# Variants of a minibinder against a bacterial 4Fe-4S dicluster domain-containing protein

The target was a bacterial 4Fe-4S dicluster domain-containing protein.

Target sequence: MAETRVQEGKAAGAVEQPSPGKSLPRIEVIADFCKGCEICVVMCPRNVLEMRADPSRWVGSVVVVVRPEACTRCMLCEVHCPDFAIKVF

Starting binder: GPSMERMIRVWRYIKLHVTIFAEENGKEPSKEEVRRLADEVRELLKENGVSLKDFKKFMKSIVKVIDKYYKHDEKYIKLKIKFYKMVLNNL

Every structure and outcome reported here came from a model's prediction, and none from an experiment.

## Leu16 to Val

Mutating Leu16 to Val, in helix 1 of the binder, left the ranking essentially unchanged. Both side chains lay against target Phe84, although the variant lost some contacts made by binder Arg12 and Lys15. The starting design remained the running best.

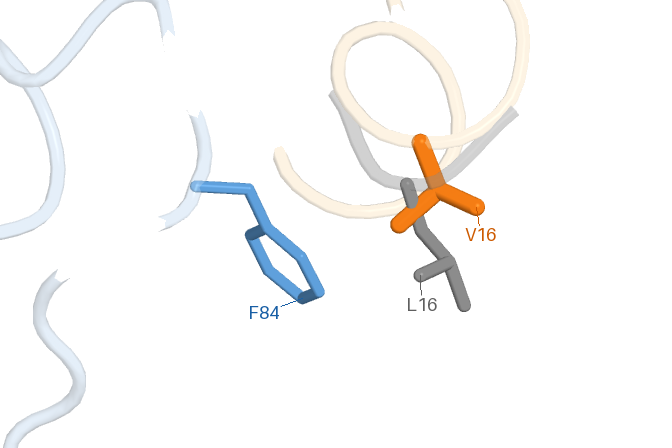
Leu16 to Val beside target Phe84, with the old side chain in gray, the new one in orange and the target in blue. Dashes in these pictures mark polar contacts in a single prediction; the description keeps to bonds found in a majority of the models.

## Lys15 to Tyr

The helix 1 mutation Lys15 to Tyr ranked far worse and was dropped. Lysine had hydrogen-bonded to the backbone of target Glu78 and Cys81 while resting against target Phe84. The variant could not be placed reliably, but a rigid aromatic ring probably could not mimic a flexible, charged side chain reaching backbone carbonyls.

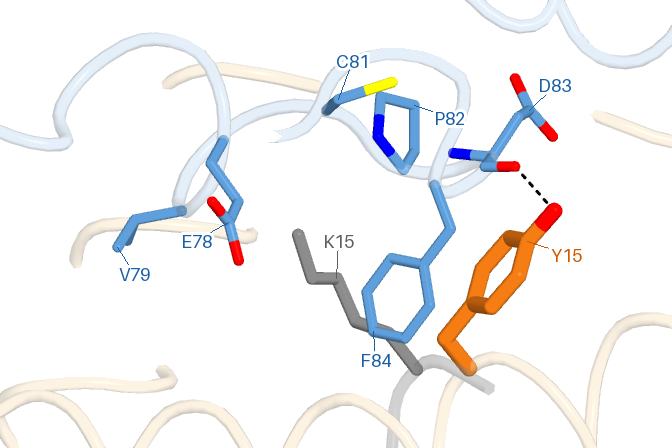
Lys15 to Tyr, with target Glu78, Val79, Cys81, Pro82, Asp83 and Phe84.

## Lys15 to Ile

Changing Lys15 to Ile was disfavored by the calculation, so lysine stayed. Isoleucine preserved the contact with target Phe84, but its side chain had no donor for the backbone of target Glu78 and Cys81. Binder Arg12 also lost its hydrogen bond to target Val88. Nonpolar contact alone appeared insufficient at position 15.

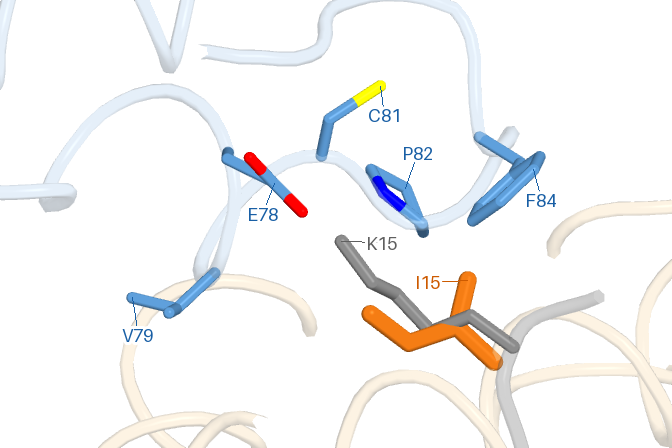
Lys15 to Ile, with target Glu78, Val79, Cys81, Pro82 and Phe84.

## Leu16 to Lys

The Leu16 to Lys variant ranked about level with the running best and was not adopted. Lysine, whose stem is nonpolar, met target Phe84 as leucine had. Together with the valine result, this suggested a position tolerant of both shape and charge.

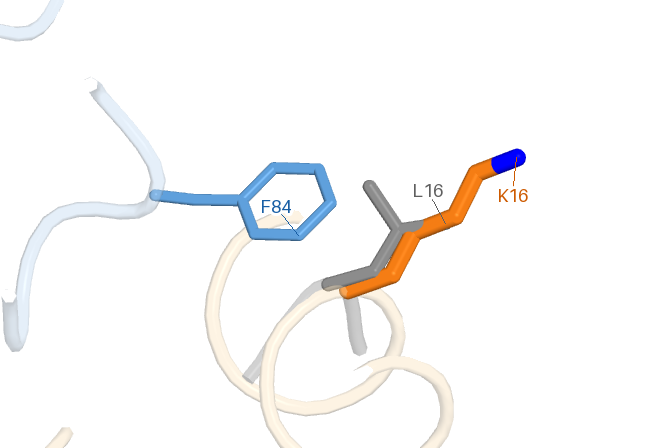
Lys in place of binder Leu16, next to target Phe84.

## Tyr70 to His and Lys80 to Gln

Combining Tyr70 to His, in a loop, with Lys80 to Gln, in helix 4, made no appreciable difference in silico. Tyrosine had contacted target Cys37, Ile39 and Pro82 and hydrogen-bonded to target Asp83, with which lysine had formed a salt bridge. Histidine only grazed target Ile39, and glutamine target Pro82. The contacts did not explain why these losses were tolerated, and neither mutation was kept.

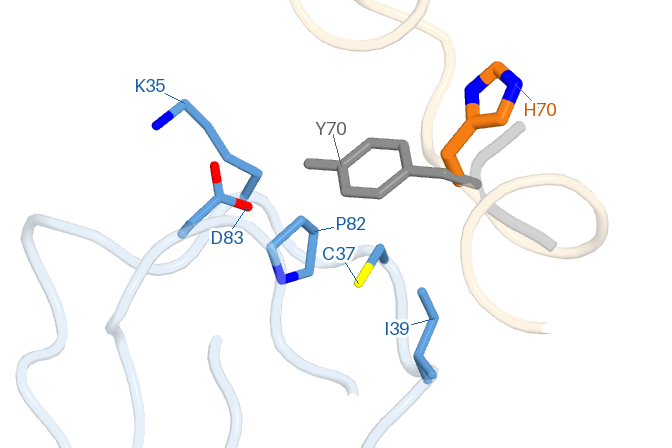
Tyr70 to His, with target Lys35, Cys37, Ile39, Pro82 and Asp83.

## Lys15 to Arg and Ile66 to Lys

With Lys15 to Arg and Ile66 to Lys, the design was far less likely to bind, by the model, and both were discarded. No dependable complex emerged. Arginine's broader head may have fitted poorly against the backbone of target Glu78 and Cys81. Alternatively, a charge in helix 3 may have been costly where isoleucine had touched target His80 and Pro82. The two effects could not be separated.

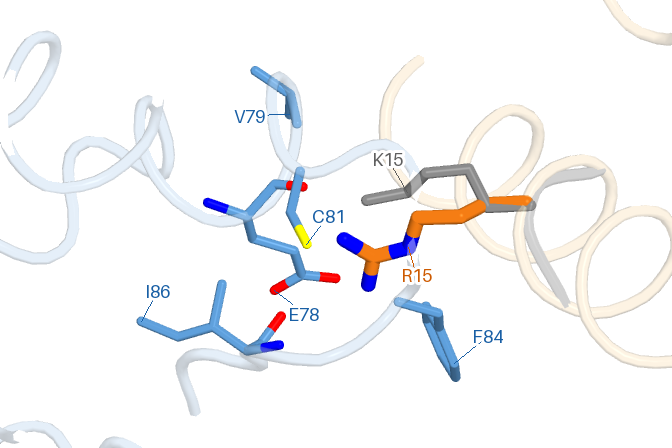
Lys15 to Arg, overlaid on the earlier design's pose, with target Glu78, Val79, Cys81, Phe84 and Ile86.

## Lys46 to Ile and Ile77 to Ser

The variant carrying Lys46 to Ile and Ile77 to Ser outperformed the start in silico and became the running best. Position 46, in helix 2, had no persistent target contact before or after. In helix 4, Ile77 had leaned on target Pro82, whereas serine just reached target Lys35 and Asp83. A small polar group may have suited those charged neighbors, but neither mutation could be credited alone.

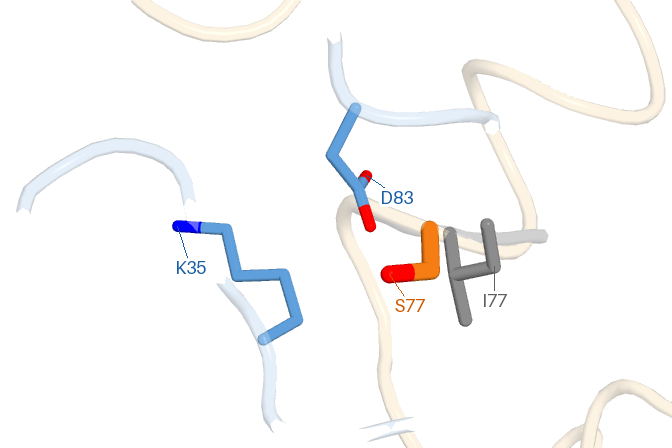
Ile77 to Ser, with the old binder overlaid on the new pose, near target Lys35 and Asp83.

## Met4 to Phe

With Met4 to Phe, early in helix 1, the binder was predicted to bind more tightly, and the mutation was carried forward. Methionine had made no lasting target contact, while phenylalanine settled against target Met75, plausibly burying more nonpolar surface. Elsewhere, binder Val65, Glu74 and Ile81 gained contacts with target Met43, Lys35 and Pro82, respectively.

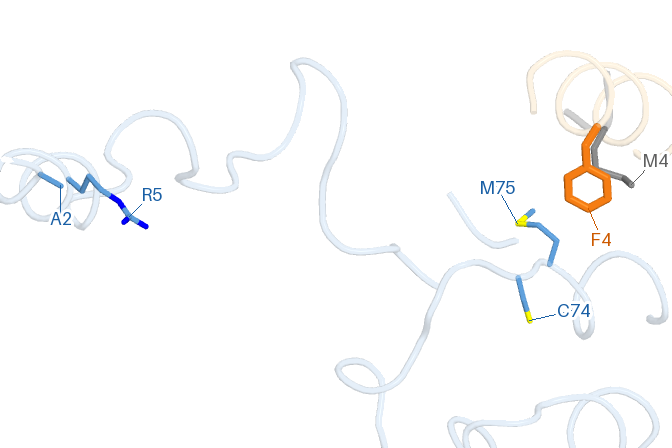
Met4 to Phe, with target Ala2, Arg5, Cys74 and Met75.

## Ala22 to Val

Ala22 to Val, in helix 1, ranked better and gave a new running best. Neither residue consistently touched the target. Binder Tyr69 gained contact with target Met43, but binder Ile8 lost target Val79, and binder Glu23 and Lys80 approached like charges on the target. These mixed shifts did not explain the gain; valine may have improved packing within the binder.

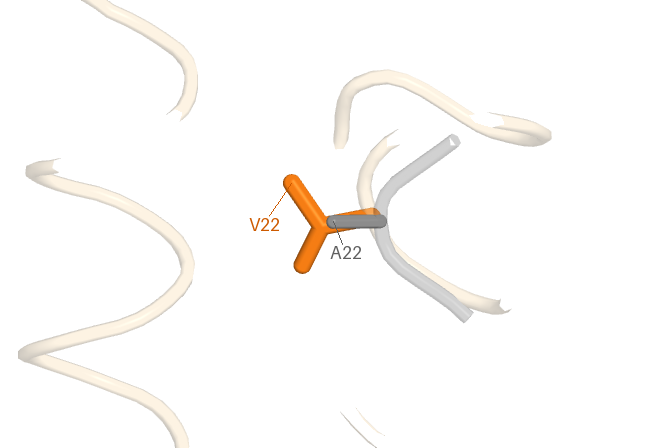
Ala22 to Val, with no target residue near enough to be drawn.

## Val65 to Ile

The calculation neither favored nor disfavored Val65 to Ile, in helix 3. Both branched side chains sat against target Met43 and His80, so the extra carbon found no new partner. Valine was retained.

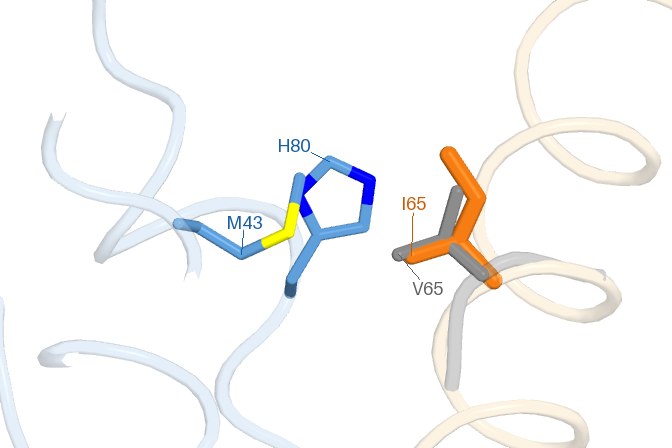
Val65 to Ile, with target Met43 and His80.

## Lys15 to Val

Mutating Lys15 to Val underperformed by a wide margin in silico and was rejected. The model found no convincing binding mode. Short and nonpolar, valine presumably forfeited the hydrogen bonds to the backbone of target Glu78 and Cys81, as isoleucine had, and may also have filled less of the space beside target Phe84.

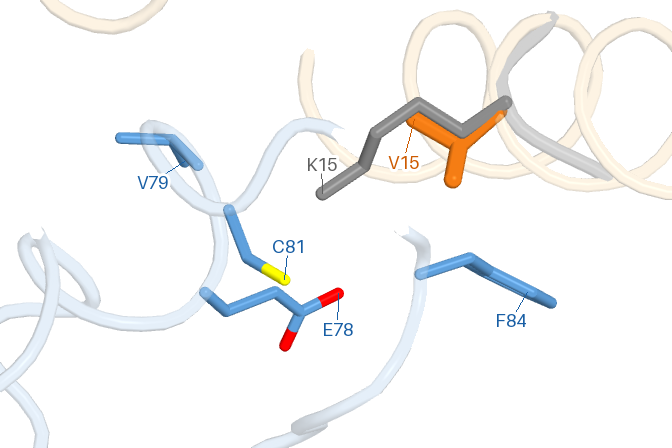
Lys15 to Val, overlaid on the earlier design's pose, with target Glu78, Val79, Cys81 and Phe84.

## His72 to Gly

The loop mutation His72 to Gly ranked about the same as the running best, which stood. Histidine had touched target Gly36 and Cys37 and hydrogen-bonded to the Gly36 backbone. Glycine made no stable contact, while binder Thr19 picked up target Phe84. The histidine contacts apparently contributed little or were compensated.

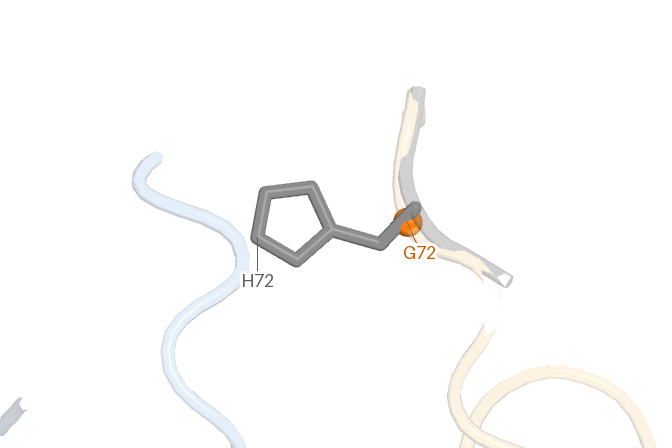
His72 to Gly, with the old binder overlaid on the new pose and no target residue close enough to draw.

## Lys80 to Trp

The Lys80 to Trp variant was predicted to bind more weakly and was set aside. Lysine had formed a salt bridge with target Asp83, despite lying near the positive target Lys35. Tryptophan contacted target Pro82 instead, and binder Glu23 lost its salt bridge to target Lys35. The added nonpolar contacts seemingly did not repay the missing charge pairs.

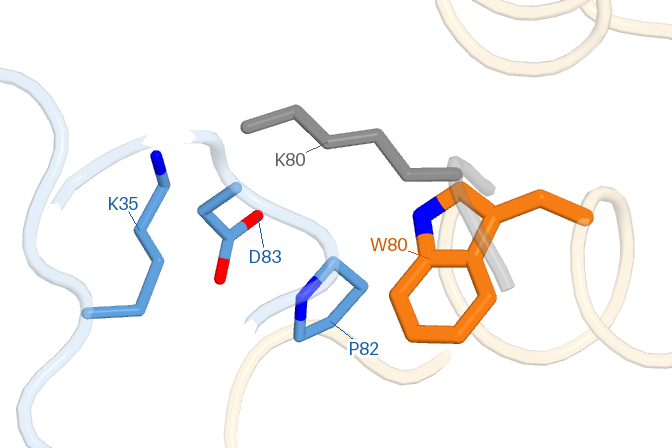
Lys80 to Trp, with target Lys35, Pro82 and Asp83.

## Arg12 to Lys

Arg12 to Lys, in helix 1, ranked worse, and arginine was kept. Lysine preserved the salt bridge with target Glu78 but lost the contact with target Phe84 and the hydrogen bond to the backbone of target Val88. Binder Leu16 also parted from target Phe84. Arginine's longer reach and multiple donors probably let it serve several partners at once.

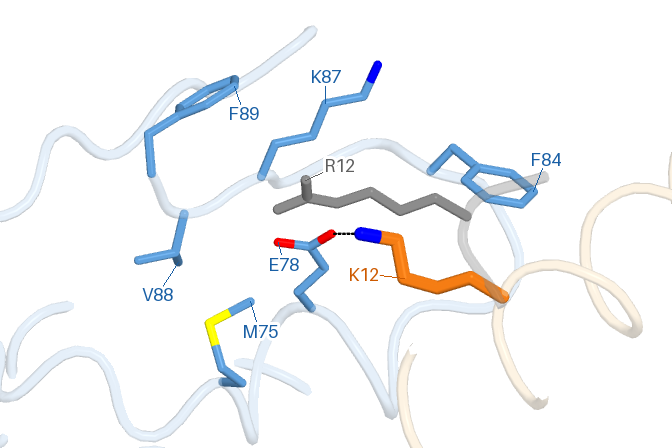
Arg12 to Lys, with target Met75, Glu78, Phe84, Lys87, Val88 and Phe89.

## Tyr69 to Met

Changing Tyr69 to Met, in helix 3, had little effect on the ranking and was not carried forward. Methionine covered the same target residues as tyrosine: Ile39, Val42 and Met43. This patch appeared to accept a sizeable nonpolar group with or without a ring.

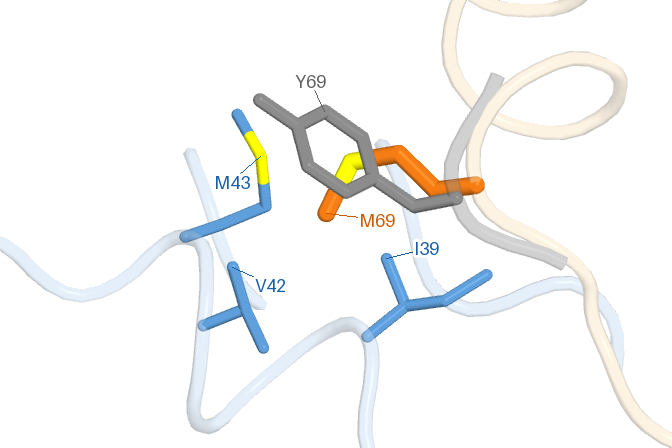
Tyr69 to Met, with target Ile39, Val42 and Met43.

## Lys80 to Thr

The calculation disfavored Lys80 to Thr, leaving the running best unchanged. Threonine only brushed target Pro82 and Asp83 and made no salt bridge. As with tryptophan, that loss was a likely cause. Glutamine had been tolerated here, but alongside His70 and in an earlier design, so the value of the charge may have depended on its surroundings.

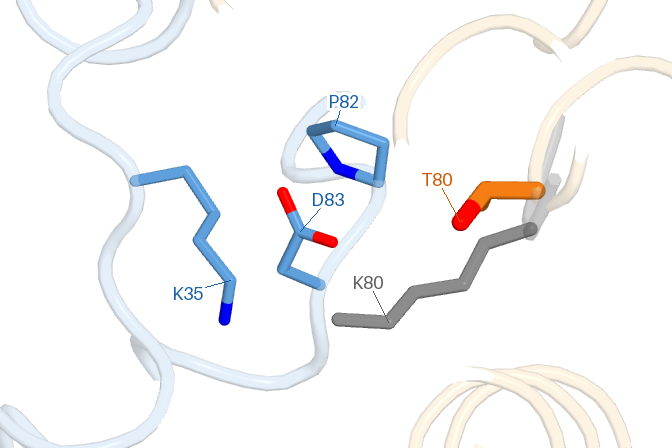
Lys80 to Thr, with target Lys35, Pro82 and Asp83.

## Ser77 to Trp

Ser77 to Trp made the design much less likely to bind, by the model, and was not kept. In the running best, serine hydrogen-bonded to target Asp83; tryptophan held no consistent target contact. Binder Tyr69 lost target Val42 and Met43, and binder His72 lost its hydrogen bond to target Gly36, suggesting that the bulky ring displaced this side of the interface.

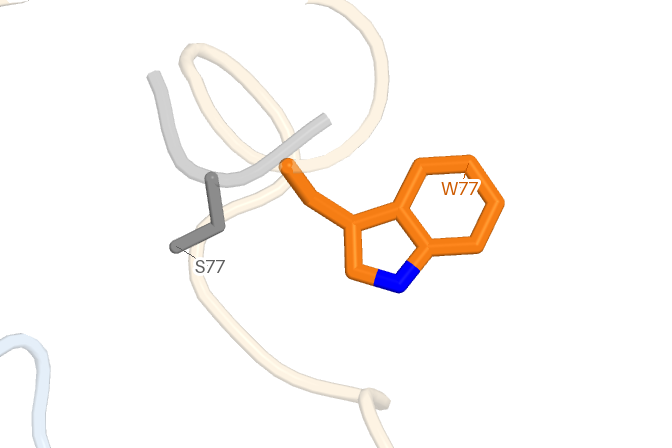
Ser77 to Trp, with the old binder overlaid on the new pose and no target residue within drawing range.

## The final design and what the predictions favor

The best design overall combined Met4 to Phe, Ala22 to Val, Lys46 to Ile and Ile77 to Ser. It ranked far better than the start, and its interface was predicted with confidence.

Final binder: GPSFERMIRVWRYIKLHVTIFVEENGKEPSKEEVRRLADEVRELLIENGVSLKDFKKFMKSIVKVIDKYYKHDEKYSKLKIKFYKMVLNNL

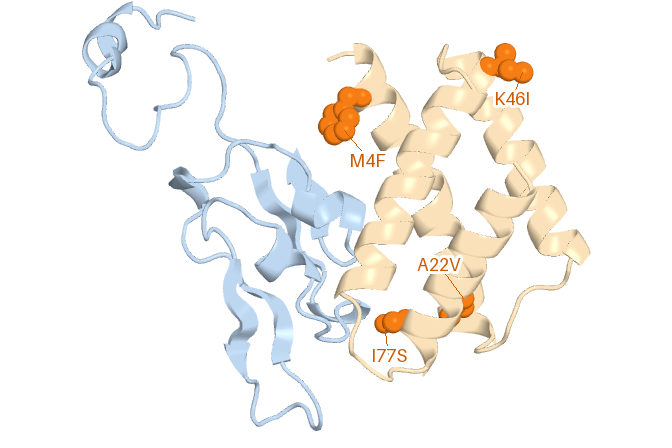
The final complex, with the target in pale blue, the binder in pale orange and side chains that differ from the start as orange spheres.

On binder helix 1, the predictions favor Lys15 for bonding to the backbone of target Glu78 and Cys81, and Arg12 for engaging target Glu78, Phe84 and Val88 together. They also favor phenylalanine at position 4, against target Met75, and valine over alanine at position 22, outside the direct contacts. Around target Asp83, they favor a positive binder Lys80 and a small polar Ser77, although serine's gain was never separated from that of binder Ile46.

Other binder positions allow more freedom. Position 16 accepts Leu, Val or Lys against target Phe84, and positions 65 and 69 accept alternative nonpolar side chains near target Met43. The changes to avoid, by the model, are replacing binder Lys15, exchanging Arg12 for lysine, putting a bulky ring at position 77, and trading Lys80 for tryptophan or threonine.